Recognition of an ATP synthase epsilon chain by an antibody Fv

The target is the ATP synthase epsilon chain from Alteromonadaceae: MNLDILLPNKVFAKHKNVLRVIVETLEGSYGILPNRRDCTAALAPGILTYEIESGKEIYIAIDQGIVVKKGNDVLVSVRQAIQGIGLSQLREAIKAEFLTLDEKQQEIRFAMDKLESSFLQRLTEFSTGAR

The starting binder is an antibody Fv: VH: EVQLVESGGGLVQPGRSLRLSCAASGFTDDVIADHWVRQAPGKGLEWVSGITDSGIVKDYADSVKGRFTISRDNAKNSLYLQMNSLRAEDTALYYCAKDVLTDDDNPILTLYWGQGTLVTVSS VL: DIQMTQSPSSLSASVGDRVTITCRASQSIFLVLNWFQHKPGKAPKLLIYGASNLQSGVPSRFSGSGSGTDFTLTISSLQPEDFATYYCQQTLSFPSMTFGQGTKLEIK

This is the structural model for those sequences.
């Protein structure tokens, strides 16, 4: 299989002759193999594992994104990816940075919703025609 | 035993071109990228360019982008840096370096270095 | 490009002293920071990987800490062989990378 890992601003990795890819989806761990059917899945923050021809496994911490398998090609598009610091440190980076980013984005969305409601309430009060 | 040997350095005039080579031997681990890193006289280490093991993904420092080209020849197990439009500030010791994933159970990215080849850009 | 700023640029210290070198990234690099020791005429030597993990064969007097943008290398009790130039390095932008400008540690 051919594996491409893309970030918004660059290609993170491109590998040929990948034997398998394991990703974490919203529904759990999922294995991608050469002779399996095409698929698309949403990725949760987690460890992407791929095995190369030498039998060596390579670990990459990924943030949320998508994976697409089309024929012999596997495309992973994620917000961020980290490798090369050891598996325990990759897991720590996921907990500390990727989950925190999700929480911060949820807090921002909540604050924006609250501001929108407050603005609409003020507009209604002001536009009643009672001077 | 792993070994990286740079060559092709020398004295060259500004505006000229030079091609550096790096021959690798003894690498049995998975190499995932190659780099050129330079050190100007009295200065620190500066990453110049990198290329993945596939040869497809390349990147360059802003200071050399558009002038330098990195490439690989997998058949010769060699890395190259084509340096065009050389400037005085490109004077440095140029290292070849390889990113290798070591340790079978907990792969760690380890950078292996050559001895360097000196490039002097002077009128 | 991710900029890496080391402080101080040079430092004088005596054998037995505790030394701290800092490195700041222009944006979050999570834990993707390495520390190298470089002596004249030798290749750079990896000391710390992933911000805080001691490389095999490196003395325990070396330690690293930090995450995000601010990182620290500490040598708890300087030895004569520790006088060298130290570099932080980010590899978050793989295959590109950035070194700090270096910290030269000299004997007082």
């Amino acid at each position: 299989m051919n594996l491409d890992i893309l970030l918004p601003n660059k290609v993170f990795a491109k590998h040929k002759n990948v034997l398998r890819v394991i990703v974490e989806t919203l529904e759990g761990s999922y294995g991608i193999l050469p002779n399996r059917r095409d698929c698309t899945a949403a990725l949760a923050p987690g460890i992407l594992t791929y095995e190369i021809e030498s039998g060596k496994e390579i670990y990459i911490a990924i943030d949320q994104g998508i994976v697409v398998k089309k024929g012999n090609d596997v495309l992973v598009s994620v917000r961020q990816a980290i490798q090369g610091i050891g598996l325990s440190q990759l897991r720590e980076a996921i907990k500390a940075e990727f989950l925190t980013l999700d929480e911060k984005q949820q807090e921002i969305r909540f604050a924006m919703d609250k501001l929108e409601s407050s603005f609409l309430q003020r507009l209604t009060e002001f536009s009643t025609g009672a001077r | 035993e792993v070994q990286l040997v740079e060559s092709g350095g020398g004295l060259v005039q500004p505006g000229r071109s030079l091609r550096l080579s790096c021959a690798a031997s003894g690498f049995t681990d998975d190499v995932i990228a190659d780099h050129w890193v330079r050190q100007a006289p009295g200065k620190g280490l500066e990453w110049v360019s990198g290329i993945t093991d596939s040869g497809i993904v390349k990147d360059y420092a802003d200071s050399v982008k558009g002038r330098f080209t990195i490439s690989r020849d997998n058949a010769k197990n060699s890395l190259y840096l084509q340096m065009n439009s050389l400037r005085a500030e490109d004077t440095a010791l140029y290292y070849c370096a390889k990113d290798v994933l070591t340790d079978d159970d907990n792969p760690i990215l380890t950078l292996y270095w050559g001895q360097g080849t000196l490039v002097t850009v002077s009128s | 490009d991710i900029q890496m700023t080391q402080s101080p640029s040079s430092l004088s210290a005596s054998v037995g002293d505790r030394v701290t070198i800092t490195c700041r990234a222009s944006q979050s690099i999570f834990l993707v920071l390495n520390w190298f020791q470089h002596k004249p005429g030798k290749a750079p030597k990896l000391l710390i990987y992933g911000a805080s993990n001691l490389q095999s064969g490196v003395p325990s007097r070396f330690s690293g800490s930090g995450s995000g943008t601010d990182f620290t290398l500490t040598i708890s009790s300087l030895q004569p062989e520790d006088f060298a130039t130290y570099y932080c390095q980010q590899t978050l932008s793989f295959p590109s990378m950035t070194f700090g400008q270096g910290t030269k540690l000299e004997i007082k």

The site comprises the target's strand residues around K14 and K56, the loop from Q80 to G86, and the helical residues that follow. Numbering runs sequentially along each chain. Binder residues are marked heavy or light, and all others belong to the target. Every structure here is a prediction, and every outcome is computed from those structures rather than measured. Each candidate is made from the best design so far, the incumbent, and compared with it.

The first candidate carries heavy N106G in CDR-H3, where the asparagine packs against G86 and hydrogen-bonds to the backbone of L87. Predicted affinity increases, and the candidate becomes the incumbent. The glycine only grazes the target, but its neighbours rearrange. Heavy D105 pairs its backbone with that of L87, heavy P107 moves from Y59 to I85, and heavy I108 meets Q83, while heavy L109 leaves G84. Glycine's flexibility probably lets the loop settle more comfortably.

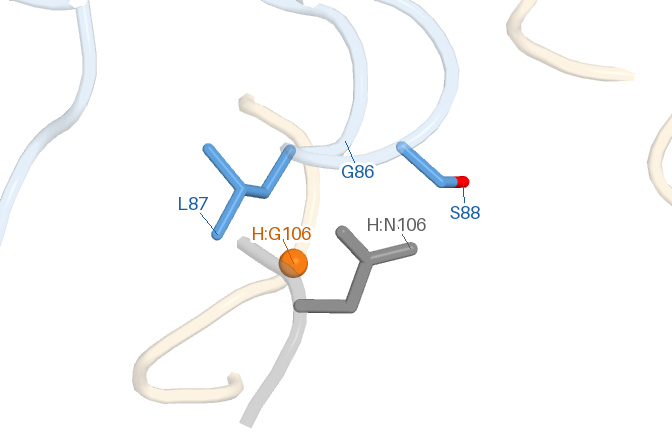
Heavy N106G near G86, L87 and S88, with the old side chain gray, the new residue orange and the target blue. Only one of the repeated predictions is pictured each time, with dashes for its possible hydrogen bonds; the description keeps to bonds found in a majority of the models.

The next candidate combines heavy D53E, heavy D104V and light L31A. Heavy D53 skims H15, heavy D104 skims K56, E57 and Y59, and light L31 rests on Q89. The variant will presumably bind on par with the incumbent, which stays. All the replacements make only glancing contact, suggesting some tolerance at these positions, although opposing effects could cancel.

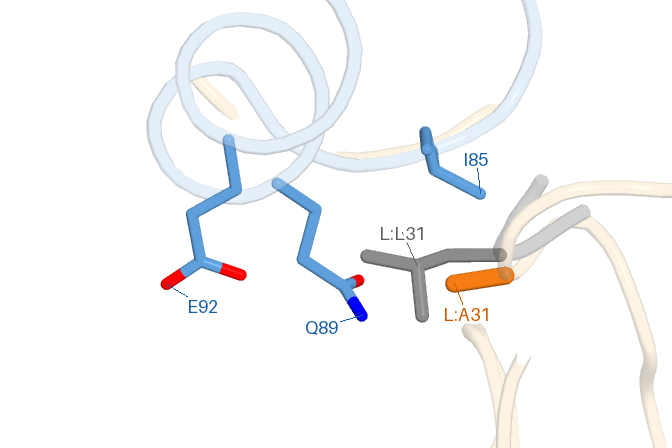
Light L31A with I85, Q89 and E92.

Heavy D53N alters the same CDR-H2 aspartate beside H15, this time alone. Predicted recognition is far poorer, and no reliable pose emerges. Asparagine keeps the size but removes the charge, whereas the glutamate in the previous candidate retains it. The carboxylate may therefore matter, either to H15 or to the loop's shape, though so faint a contact hardly explains the loss.

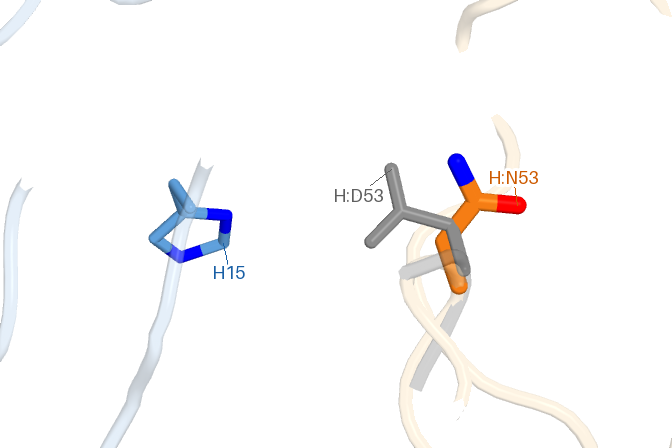
Heavy D53N beside H15.

Light L92Y replaces a CDR-L3 leucine lying against I82. Modelled affinity rises, and the substitution is kept. The tyrosine also lies against I82, while light S93 loses a hydrogen bond to K10. A broad ring plausibly covers the hydrophobic isoleucine better.

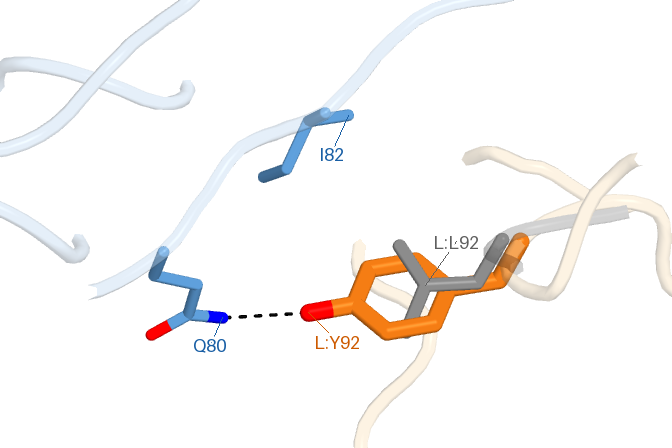
Light L92Y with Q80 and I82.

Light G50K adds a side chain to a CDR-L2 glycine whose backbone hydrogen-bonds to Q89. This sequence is predicted to bind much more loosely and is set aside. It cannot be placed on the target with confidence. Where the backbone approaches so closely, a long, charged side chain probably finds no room.

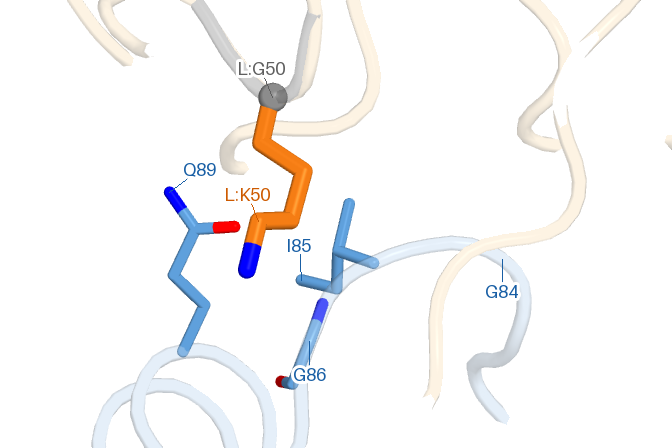
Light G50K overlaid on the incumbent's pose, with G84, I85, G86 and Q89.

Light F94S removes a CDR-L3 ring that brushes K10 and Q83. Computed affinity is roughly maintained, and the incumbent stands. The serine still brushes K10, so the ring seems to contribute little.

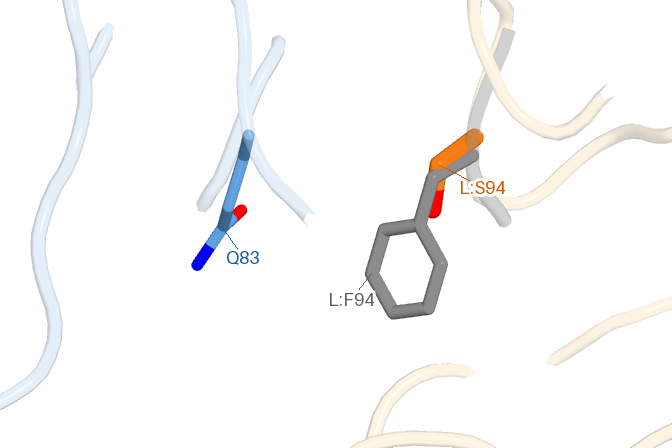
Light F94S near Q83.

Heavy D30V and heavy P107Y come together. The CDR-H1 aspartate packs on K56 and forms a salt bridge with it, and the CDR-H3 proline sits on I85. The variant is expected to bind more strongly and takes over as incumbent. The valine keeps the packing without the salt bridge, while the tyrosine spreads across I85, G86 and Q89 and hydrogen-bonds to Q89. That wider footprint is an attractive explanation, but neither substitution is tested alone.

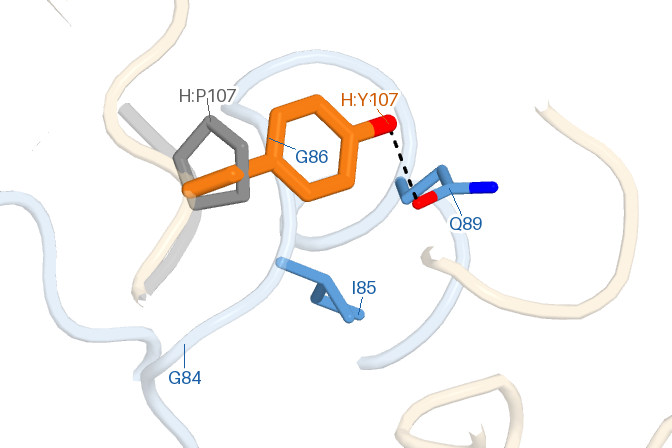
Heavy P107Y with G84, I85, G86 and Q89.

Another candidate joins heavy S54T, light V32I and light N53H. Heavy S54 grazes K14, light V32 packs against I85, and light N53 grazes Q89. Modelled recognition is poorer, and the set is dropped. Yet the threonine edges toward H15 and K16, the isoleucine adds I82, and the histidine hydrogen-bonds to Q89. These contacts do not account for the decline, and no single substitution can be blamed.

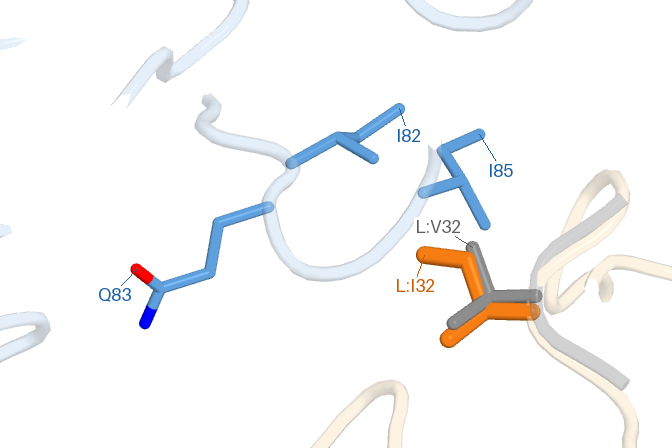
Light V32I with I82, Q83 and I85.

Light F30R is paired with light G50N. The CDR-L1 phenylalanine lies on E92, A93 and E97, and the glycine makes its backbone bond to Q89. Predicted affinity falls sharply, leaving the incumbent in place. No dependable pose is found, although arginine might seem suited to the glutamates. Crowding at light position 50 would fit the lysine result, but loss of the ring may also contribute.

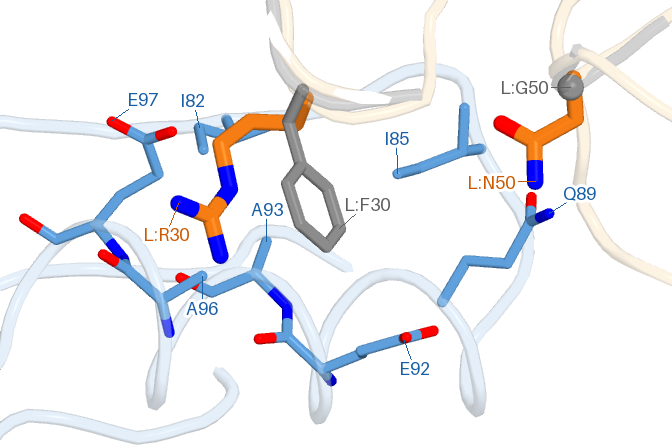
Light F30R and light G50N overlaid on the incumbent's pose, with I82, I85, Q89, E92, A93 and E97.

Light L31Y enlarges the CDR-L1 leucine resting on Q89. The sequence is predicted to bind about as tightly as before and is not adopted. The tyrosine packs against I85 and Q89 and hydrogen-bonds to E92, to no net benefit. Together with the earlier alanine, this suggests a position fairly indifferent to size.

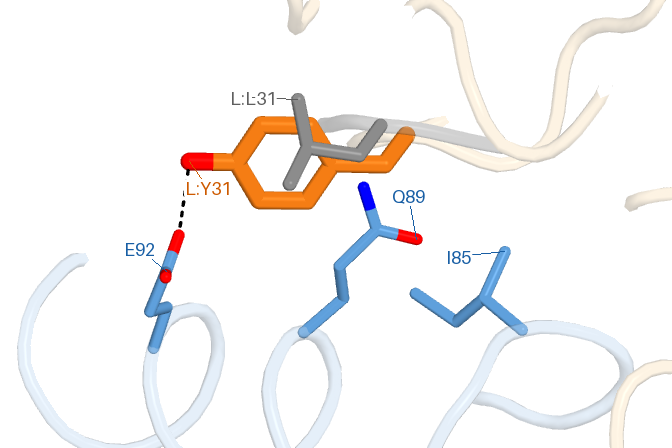
Light L31Y with I85, Q89 and E92.

Light F94D puts an acid in place of the ring that skims K10 and Q83. Computed affinity decreases, so the phenylalanine remains. The aspartate lies at the fringe of K10, F12 and Q83 without forming a salt bridge. Since serine is tolerated, the likely cost is a charge that has no firm partner.

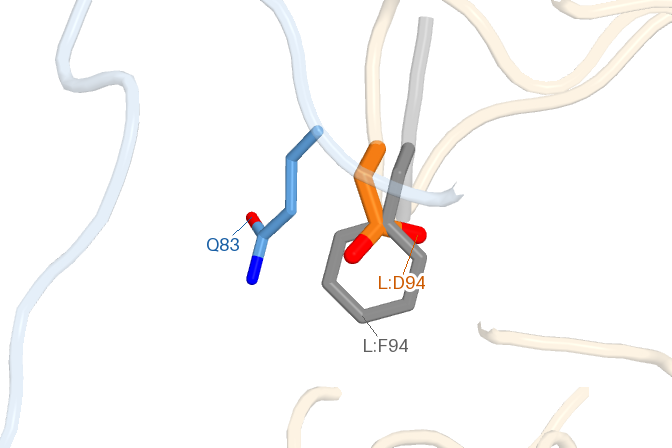
Light F94D near Q83.

Heavy L101M, light Y92F and light F94L are tried together. The CDR-H3 leucine packs against K56 and I58, the tyrosine covers I82, and the phenylalanine brushes K10 and Q83. The variant will presumably bind far more weakly and is discarded. The methionine and the new phenylalanine keep their predecessors' partners, and the new leucine skims K10 and F12. Such similar contacts leave the large drop unexplained.

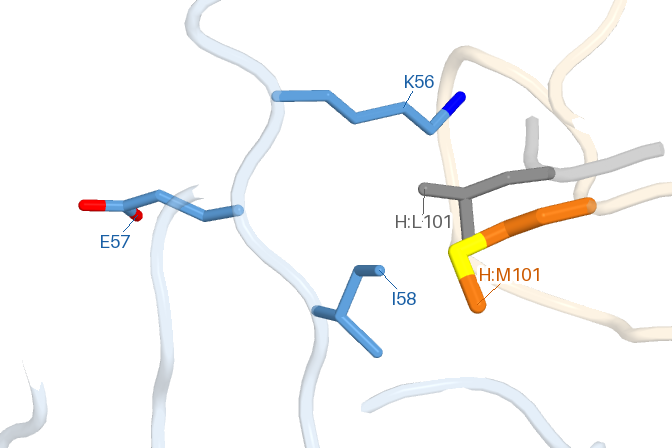
Heavy L101M with K56, E57 and I58.

Light F30M changes only the ring lying on E92, A93 and E97. Predicted recognition is poorer, and the incumbent holds. The methionine keeps E97 and reaches I82 but gives up E92 and A93. A flat, rigid ring probably covers this helical surface better than a flexible chain.

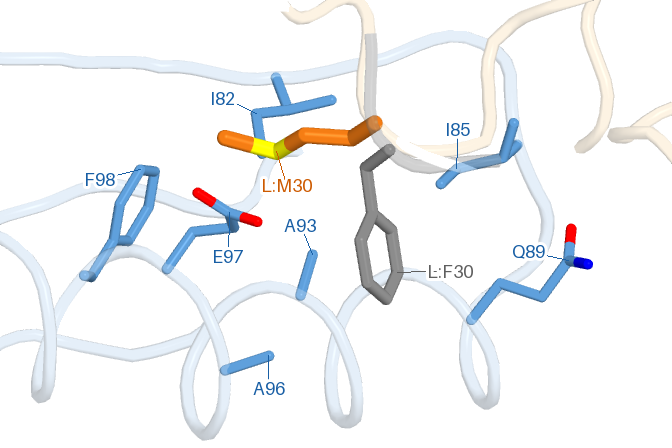
Light F30M with I82, I85, Q89, A93, A96 and E97.

Heavy S54D, heavy I56S and heavy V100I form the next candidate. In CDR-H2 the serine grazes K14 and the isoleucine packs on K14 and K16, while the CDR-H3 valine has no lasting target contact. Modelled affinity rises, and all three are carried forward. Heavy D54 packs against H15 and K16 and exchanges hydrogen bonds with K16, involving the backbone of each. Heavy S56 keeps the packing and bonds to the K14 backbone, and heavy D53 now bonds to H15. Heavy I100 still makes no steady contact. Short polar side chains appear to suit this exposed backbone, though the credit cannot be divided.

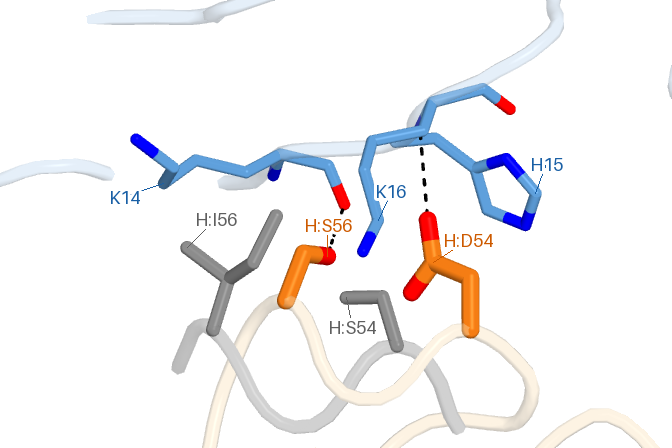
Heavy I56S and heavy S54D with K14, H15 and K16.

This candidate is the best overall, with a confidently modelled interface and far better predicted binding than the start. It carries heavy D30V, S54D, I56S, V100I, N106G and P107Y, together with light L92Y.

Its sequence is: VH: EVQLVESGGGLVQPGRSLRLSCAASGFTDVVIADHWVRQAPGKGLEWVSGITDDGSVKDYADSVKGRFTISRDNAKNSLYLQMNSLRAEDTALYYCAKDILTDDDGYILTLYWGQGTLVTVSS VL: DIQMTQSPSSLSASVGDRVTITCRASQSIFLVLNWFQHKPGKAPKLLIYGASNLQSGVPSRFSGSGSGTDFTLTISSLQPEDFATYYCQQTYSFPSMTFGQGTKLEIK

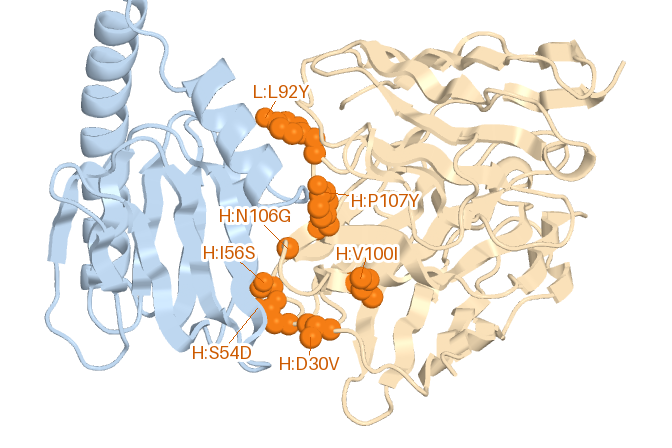
The final complex, with the target pale blue, the binder pale orange and the side chains that differ from the start as orange spheres.

Against this target, the predictions favor short polar residues along K14 to K16, with an acid at heavy 53 and, as part of a jointly tested set, heavy D54 and S56. In the final model, K56 is held by packing from heavy V30 and L101 and a salt bridge from heavy D103. Along G84 to L87, the models favor glycine at heavy 106, flanked by backbone hydrogen bonds from heavy D105 and I108. Aromatic rings appear to suit the adjoining surface, with heavy Y107 over I85 and Q89, light Y92 on I82, and light F30 on I82 and E97. Light 31 and 94 allow some variation. The predictions disfavor a side chain at light 50, an amide at heavy 53, an acid at light 94 and loss of the ring at light 30. Extra contacts alone do not ensure better predicted binding.